Client: My target is a ribosomal protein/NADH dehydrogenase domain-containing protein from Agaricomycetes: MSSFAKALSPAVREIRILCCQTGHASAGARQFITTHYPTLKQHNPDLPILIRQAKGTPARIFARFERGQEKHIEVEGLSASDVGSKLAQLLNFS

My starting binder is this nanobody: EVQLVESGGGLVQAGGSLRLFCAASGFTFGIARMAWLRQAPGKRREWVAYILIGGPPKYADSVRDRFTISRDNAKNTVSLQMNSLKPEDTAIYFCAADLDYGDRFGDIEIDTDHWGQGTQVTVSS

Backbone model:
């Protein structure tokens, strides 16, 4: 999945990714981070991308947009590819 | 649980070099912010260097151009190459893992409960 190889909309103000430290249901989210975090930071150097791994946390991604709007997606159990697809969809809606 | 085990400390002459290693387990290493901190006698613990996924490493001004942090995600290790050592580098060096971090501007705070027992580095003149 290479859909993150360019800058995101300036309307996106913050991304938060929550996942479990070792749990199988977060494996896709963790793999997504490993694969795509460097590319996201390279193309969006001023965009805060917050990573939290905590024991037992269901995998979720939150995006904050302009005007204080916040949305999230549930990514527990998804493959890294599916995590990427859902995030891409989230970031294209306002 | 989270385990961090430092090694490679010792006694070295001023101007010399030393390489520290940290073995990590109990968390997903490849997505953690990894750091080295140090505590000199009578001083507060201070950060030395940190490294995120994919970004350039960051260094305290006092060690810039002399120390190099690196990580090996395949082996779950982080290392600190220390060159041109000075007596003021004498300290206990701690490996730390930050599992809850943000990429905010000017964020040099390493606020984590996950750090090792430390390894002593002594630089003689």
């Amino acid at each position: 999945m290479s859909s993150f190889a360019k800058a995101l909309s300036p309307a996106v103000r913050e991304i938060r990714i929550l996942c479990c430290q070792t749990g199988h249901a977060s494996a896709g989210a963790r793999q997504f981070i490993t694969t795509h975090y460097p590319t996201l930071k390279q193309h969006n150097p001023d965009l805060p991308i917050l990573i939290r791994q905590a024991k037992g946390t269901p995998a979720r991604i939150f995006a904050r947009f302009e005007r204080g709007q916040e949305k999230h997606i549930e990514v527990e159990g998804l493959s890294a590819s599916d995590v990427g697809s859902k995030l891409a969809q989230l970031l294209n809606f306002s | 649980e989270v385990q961090l085990v430092e090694s490679g400390g010792g006694l070295v002459q001023a101007g010399g070099s030393l390489r520290l290693f940290c073995a990590a387990s109990g968390f997903t290493f490849g997505i953690a912010r990894m750091a080295w901190l140090r505590q000199a006698p009578g001083k507060r613990r201070e950060w030395v260097a940190y490294i995120l996924i994919g970004g350039p490493p960051k260094y305290a001004d006092s060690v810039r151009d002399r120390f190099t942090i690196s990580r090996d995600n395949a082996k779950n290790t982080v290392s600190l190459q220390m060159n041109s050592l000075k007596p003021e580098d004498t300290a206990i060096y701690f490996c730390a893992a930050d599992l809850d971090y943000g990429d905010r501007f000017g964020d040099i705070e390493i606020d984590t409960d996950h750090w090792g027992q430390g390894t002593q580095v002594t630089v003689s003149s």

Where do they meet?

Consultant: Numbering each chain sequentially, the binder's CDR1 sits against target Q21, R30, I33 and Q53, and CDR2 against the target's helical Y37 and P38. CDR3 pairs with the target strand at I51 and Q53. All structures and binding outcomes here are computer predictions, not measurements. Each design builds on the best so far, the parent.

Client: Should D103N count as a gain-of-binding swap?

Consultant: No, predicted binding is about the same, so the parent stays. Binder D103 forms a salt bridge with target K41, whereas asparagine only grazes target P48 and L50. That bridge seems dispensable.

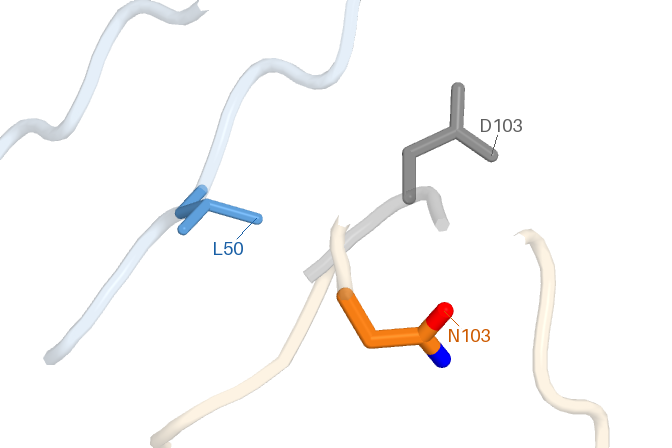
D103N near target L50, with the old binder laid onto the new pose; the old side chain is gray, the new one orange and target residues blue. Dashes in these pictures mark polar contacts in a single prediction; the text follows the consensus of the predictions, so the two can differ.

Client: Does L99T bind more tightly than the parent?

Consultant: No, less tightly in the prediction. Leucine in CDR3 rests against target Q21 and Q53 and pairs its backbone with the latter. Threonine yields no reliable bound arrangement, perhaps because it is too short to cover those glutamines.

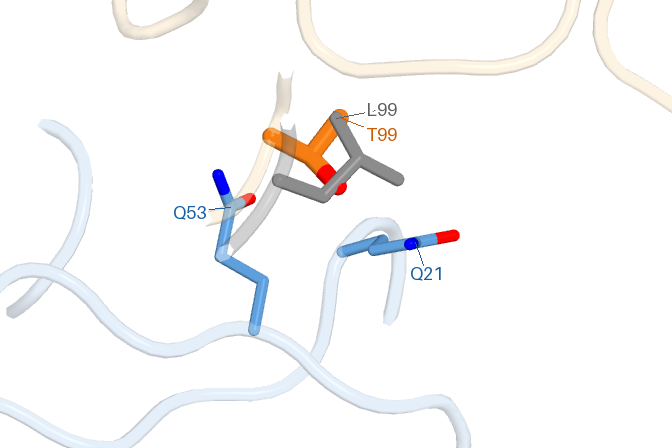
L99T with target Q21 and Q53.

Client: How does I53G+G102V affect the favourability of binding?

Consultant: It is predicted to go down. Glycine removes the CDR2 side chain covering target Y37 and P38, while valine adds bulk where CDR3 skims target L50. The binder's placement becomes uncertain, and either swap could be responsible.

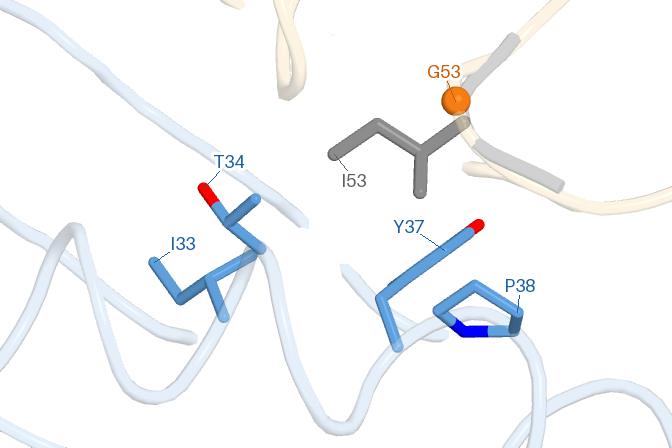
I53G with target I33, T34, Y37 and P38.

Client: Would you expect T28N+D103L to loosen the hold?

Consultant: Yes, the expected hold is far looser. T28 in CDR1 hydrogen-bonds to target Q21, R30 and Q53, and the variant has no convincing docked position. Since losing D103's salt bridge is tolerated with asparagine, I suspect the threonine swap, though neither is isolated.

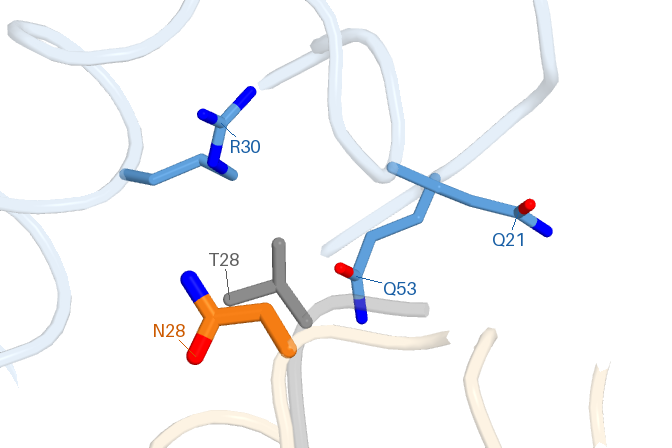
T28N with target Q21, R30 and Q53.

Client: Would L52W help or hurt?

Consultant: It helps predicted binding greatly and becomes the parent. Leucine in CDR2 hardly reaches target Y37, but tryptophan lies against it. The broad aromatic face probably outweighs binder I53's lost contact with target P38.

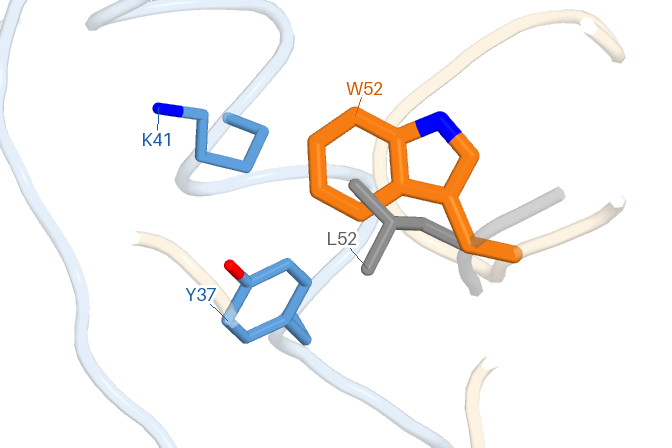
L52W with target Y37 and K41.

Client: Does I31S+L99H gain binding?

Consultant: No, it is predicted to lose binding. Serine in CDR1 still touches target R30 and I33, but trades packing for hydrogen bonds at target T34 and Q53. Histidine keeps leucine's partners. The added polar bonds may not repay the loss of hydrophobic surface.

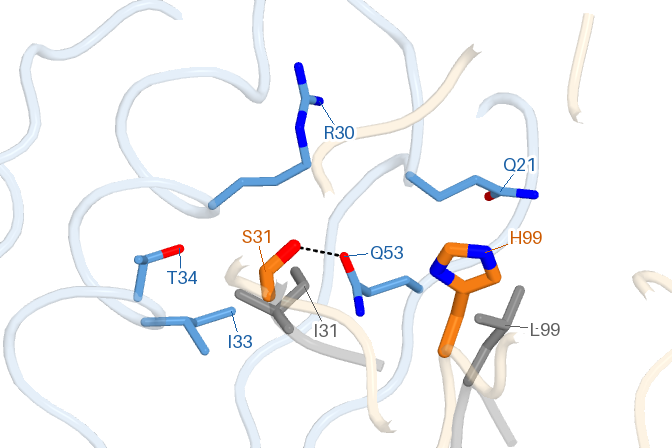
I31S+L99H with target Q21, R30, I33, T34 and Q53.

Client: Is L99Q a tighter binder than the parent?

Consultant: No, it is modelled as weaker. Glutamine keeps the contacts with target Q53 but loses leucine's packing against target Q21. As with threonine, a polar side chain seems a poor substitute.

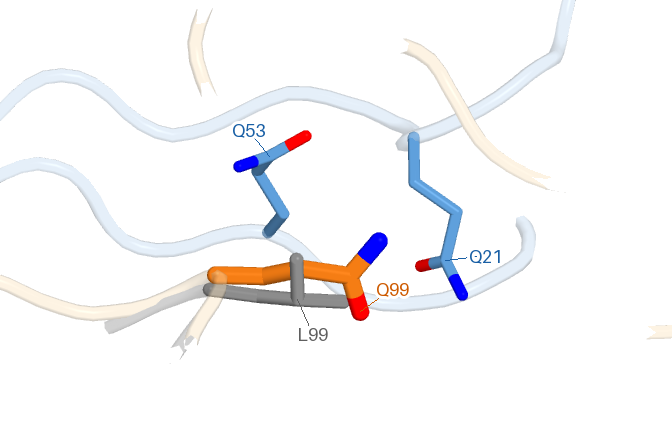
L99Q with target Q21 and Q53.

Client: What does F27G+I31K do to the thermodynamics of binding?

Consultant: Computed favourability falls sharply, and no dependable complex emerges. Binder F27 only brushes target Q21 and T22, while I31 nestles among target R30, I33, T34 and Q53. Lysine could be repelled by that arginine, and glycine could unsettle CDR1.

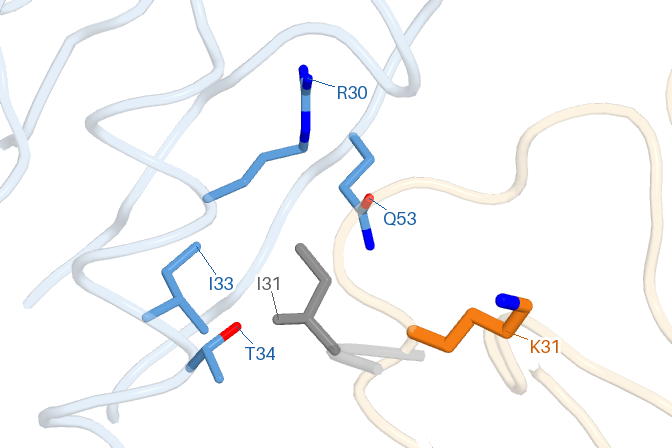
I31K laid onto the earlier design's pose, with target R30, I33, T34 and Q53.

Client: Would I53M loosen the grip?

Consultant: Yes, the predicted grip loosens. Isoleucine in CDR2 contacts target I33 and Y37, and methionine adds target T34 and P38, so the contacts don't explain the loss. Ordering a more flexible side chain may carry a cost.

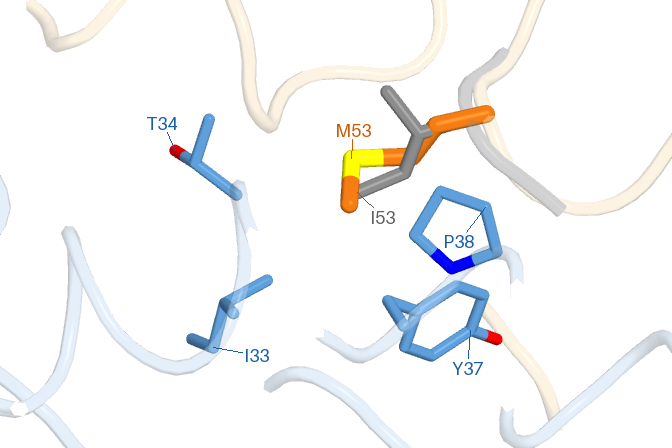
I53M with target I33, T34, Y37 and P38.

Client: Does W52F+D100E help or hurt the interaction?

Consultant: It helps, by prediction, and this design is the new parent. Phenylalanine keeps target Y37 and also reaches target I51, perhaps because a smaller ring fits between helix and strand. Glutamate in CDR3 stays against target R52 but lacks aspartate's hydrogen bond to target Q53's backbone. Neither swap can take sole credit.

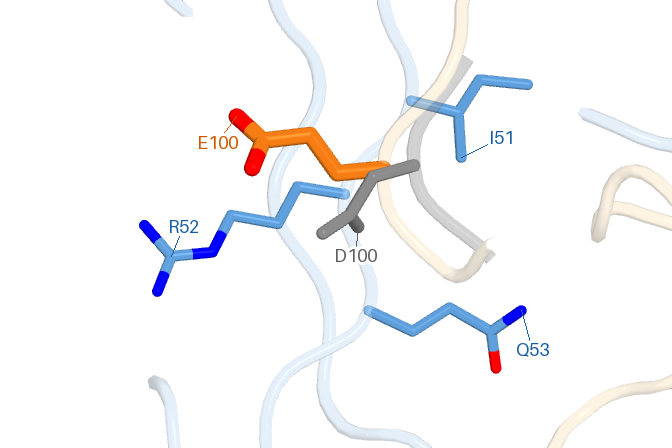
D100E with target I51, R52 and Q53.

Client: Is Y101V+R104T a gain-of-binding design?

Consultant: No, predicted binding drops. In CDR3, valine preserves the backbone hydrogen bond with target I51, but threonine gives up arginine's packing against target L50. Binder D103 regains its salt bridge with target K41, apparently without compensating.

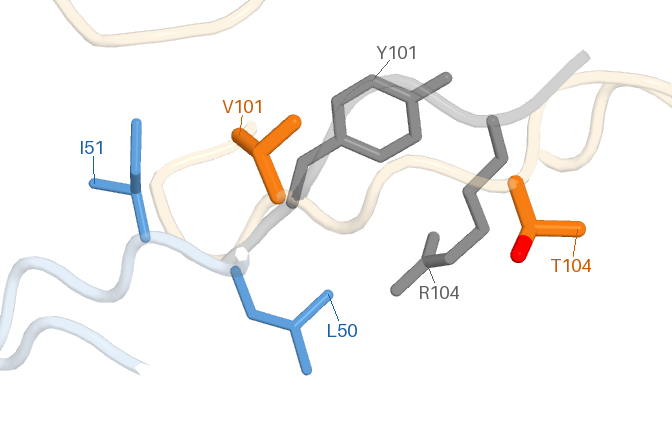
Y101V+R104T with target L50 and I51.

Client: Does G55Q+Y101V bind more tightly?

Consultant: No, less tightly as modelled. Glutamine in CDR2 just brushes target Y37, where glycine has no lasting contact, and valine again keeps the backbone bond to target I51. The contacts offer no clear cause.

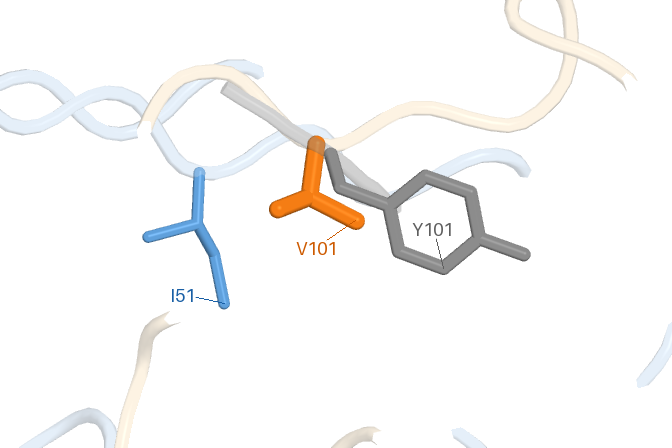
Y101V with target I51.

Client: How does binding favourability respond to D98E?

Consultant: It goes down steeply in the prediction. Neither side chain at this CDR3 position touches the target consistently, so contacts cannot account for it. Aspartate may support the loop's shape in a way the longer glutamate cannot.

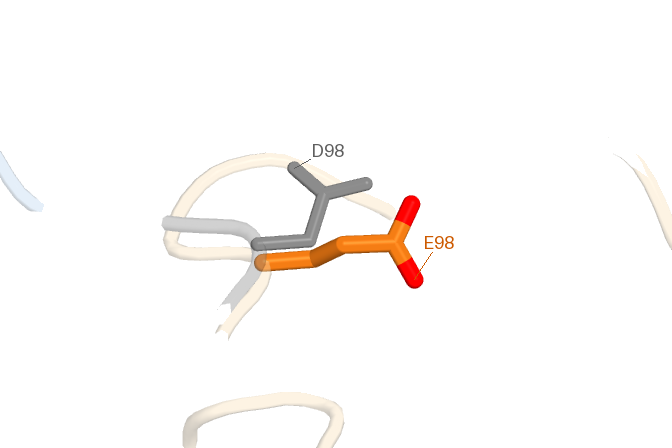
D98E, with no target residue close enough to draw.

Client: Should I expect I108F to loosen the hold?

Consultant: No, the computed hold is essentially unchanged, and the parent stays. Neither residue at this CDR3 position engages the target, so the ring presumably has nothing to add.

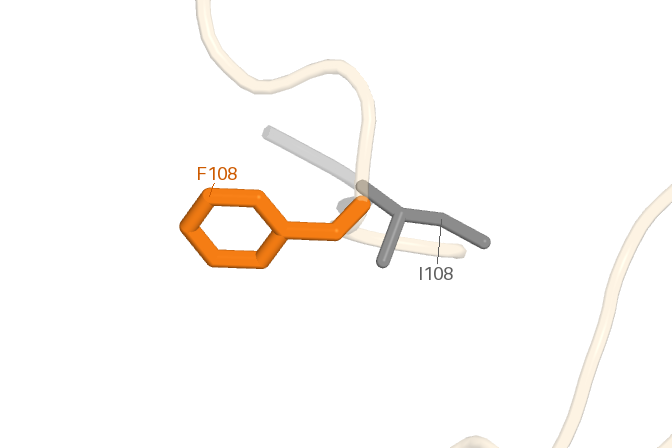
I108F, with no target residue close enough to draw.

Client: Would G102D help or hurt?

Consultant: Neither, really, in the prediction, so it isn't kept. Glycine in CDR3 only skims the target, while aspartate presses against target P48, I49 and L50. Placing a charge beside those nonpolar residues may cancel the extra packing.

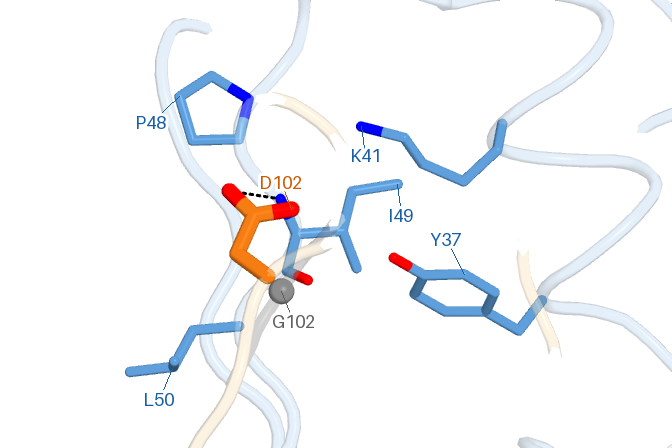
G102D with target Y37, K41, P48, I49 and L50.

Client: Does E100D+Y101L count as a gain?

Consultant: No, it is a large predicted loss. Aspartate forms a salt bridge with target R52 and leucine keeps the backbone bond to target I51, but binder I53 loses target T34 and P38. Every design replacing Y101 so far fares worse, which implicates the tyrosine without isolating it.

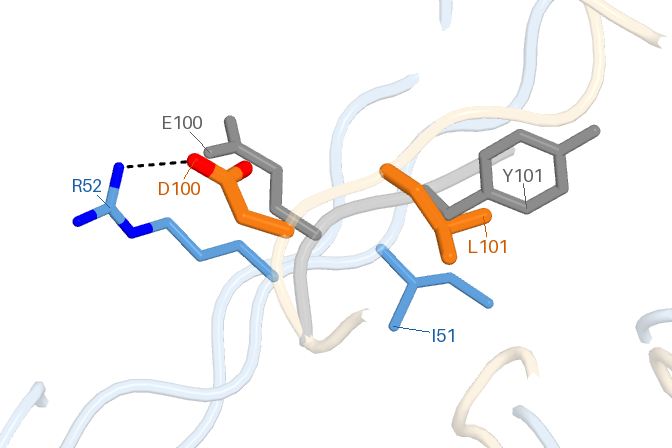
E100D+Y101L with target I51 and R52.

Client: Does G55Q alone tighten binding?

Consultant: No, it is predicted to bind about as tightly, and the parent stays. Neither glycine nor glutamine holds a target contact here. That points to Y101V as the likely liability in their earlier pairing.

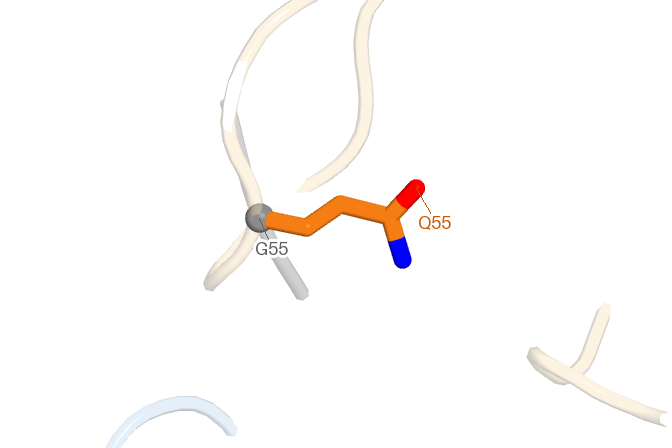
G55Q, with no target residue close enough to draw.

Client: How does I53L affect the favourability of binding?

Consultant: It goes down, as computed. Isoleucine covers target T34, Y37 and P38, whereas leucine meets target I33 and Y37. With methionine also worse, isoleucine's branching near the backbone may suit this helical surface.

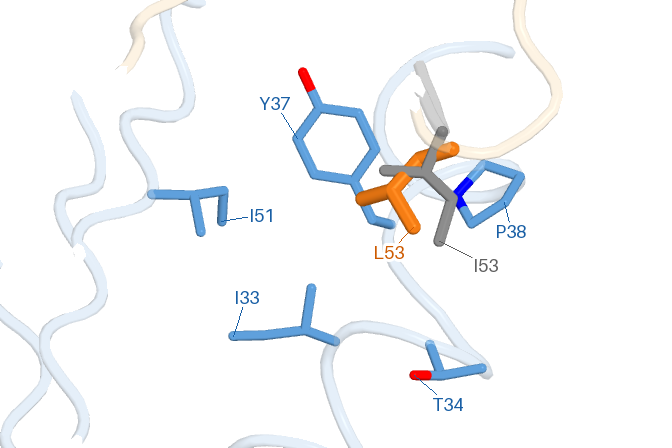
I53L with target I33, T34, Y37, P38 and I51.

Client: Which design is best overall?

Consultant: The one carrying L52F+D100E relative to the start, with far better predicted binding and a confidently modelled interface: EVQLVESGGGLVQAGGSLRLFCAASGFTFGIARMAWLRQAPGKRREWVAYIFIGGPPKYADSVRDRFTISRDNAKNTVSLQMNSLKPEDTAIYFCAADLEYGDRFGDIEIDTDHWGQGTQVTVSS

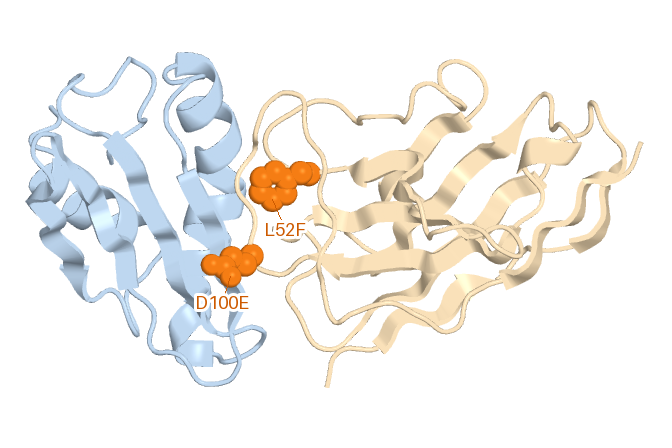
The final complex, with the target pale blue, the binder pale orange and side chains that differ from the start as orange spheres.

Client: So what does this target want from a binder?

Consultant: The predictions favour an aromatic ring at binder position 52 against target Y37, the one gain traced to a single swap. Beside it they favour isoleucine at 53, and in CDR3 leucine at 99 over target Q21 and Q53. On the weaker evidence of paired swaps, they favour the binder's hydrogen-bonding T28, hydrophobic I31, E100 against target R52, Y101 along the target strand, and possibly R104 over target L50.

They disfavour polar replacements for binder L99, and even conservative swaps at I53 or at D98, which has no stable target contact. The single swaps at binder positions 55, 102, 103 and 108 change little, and extra contacts or salt bridges alone do not ensure better predicted binding.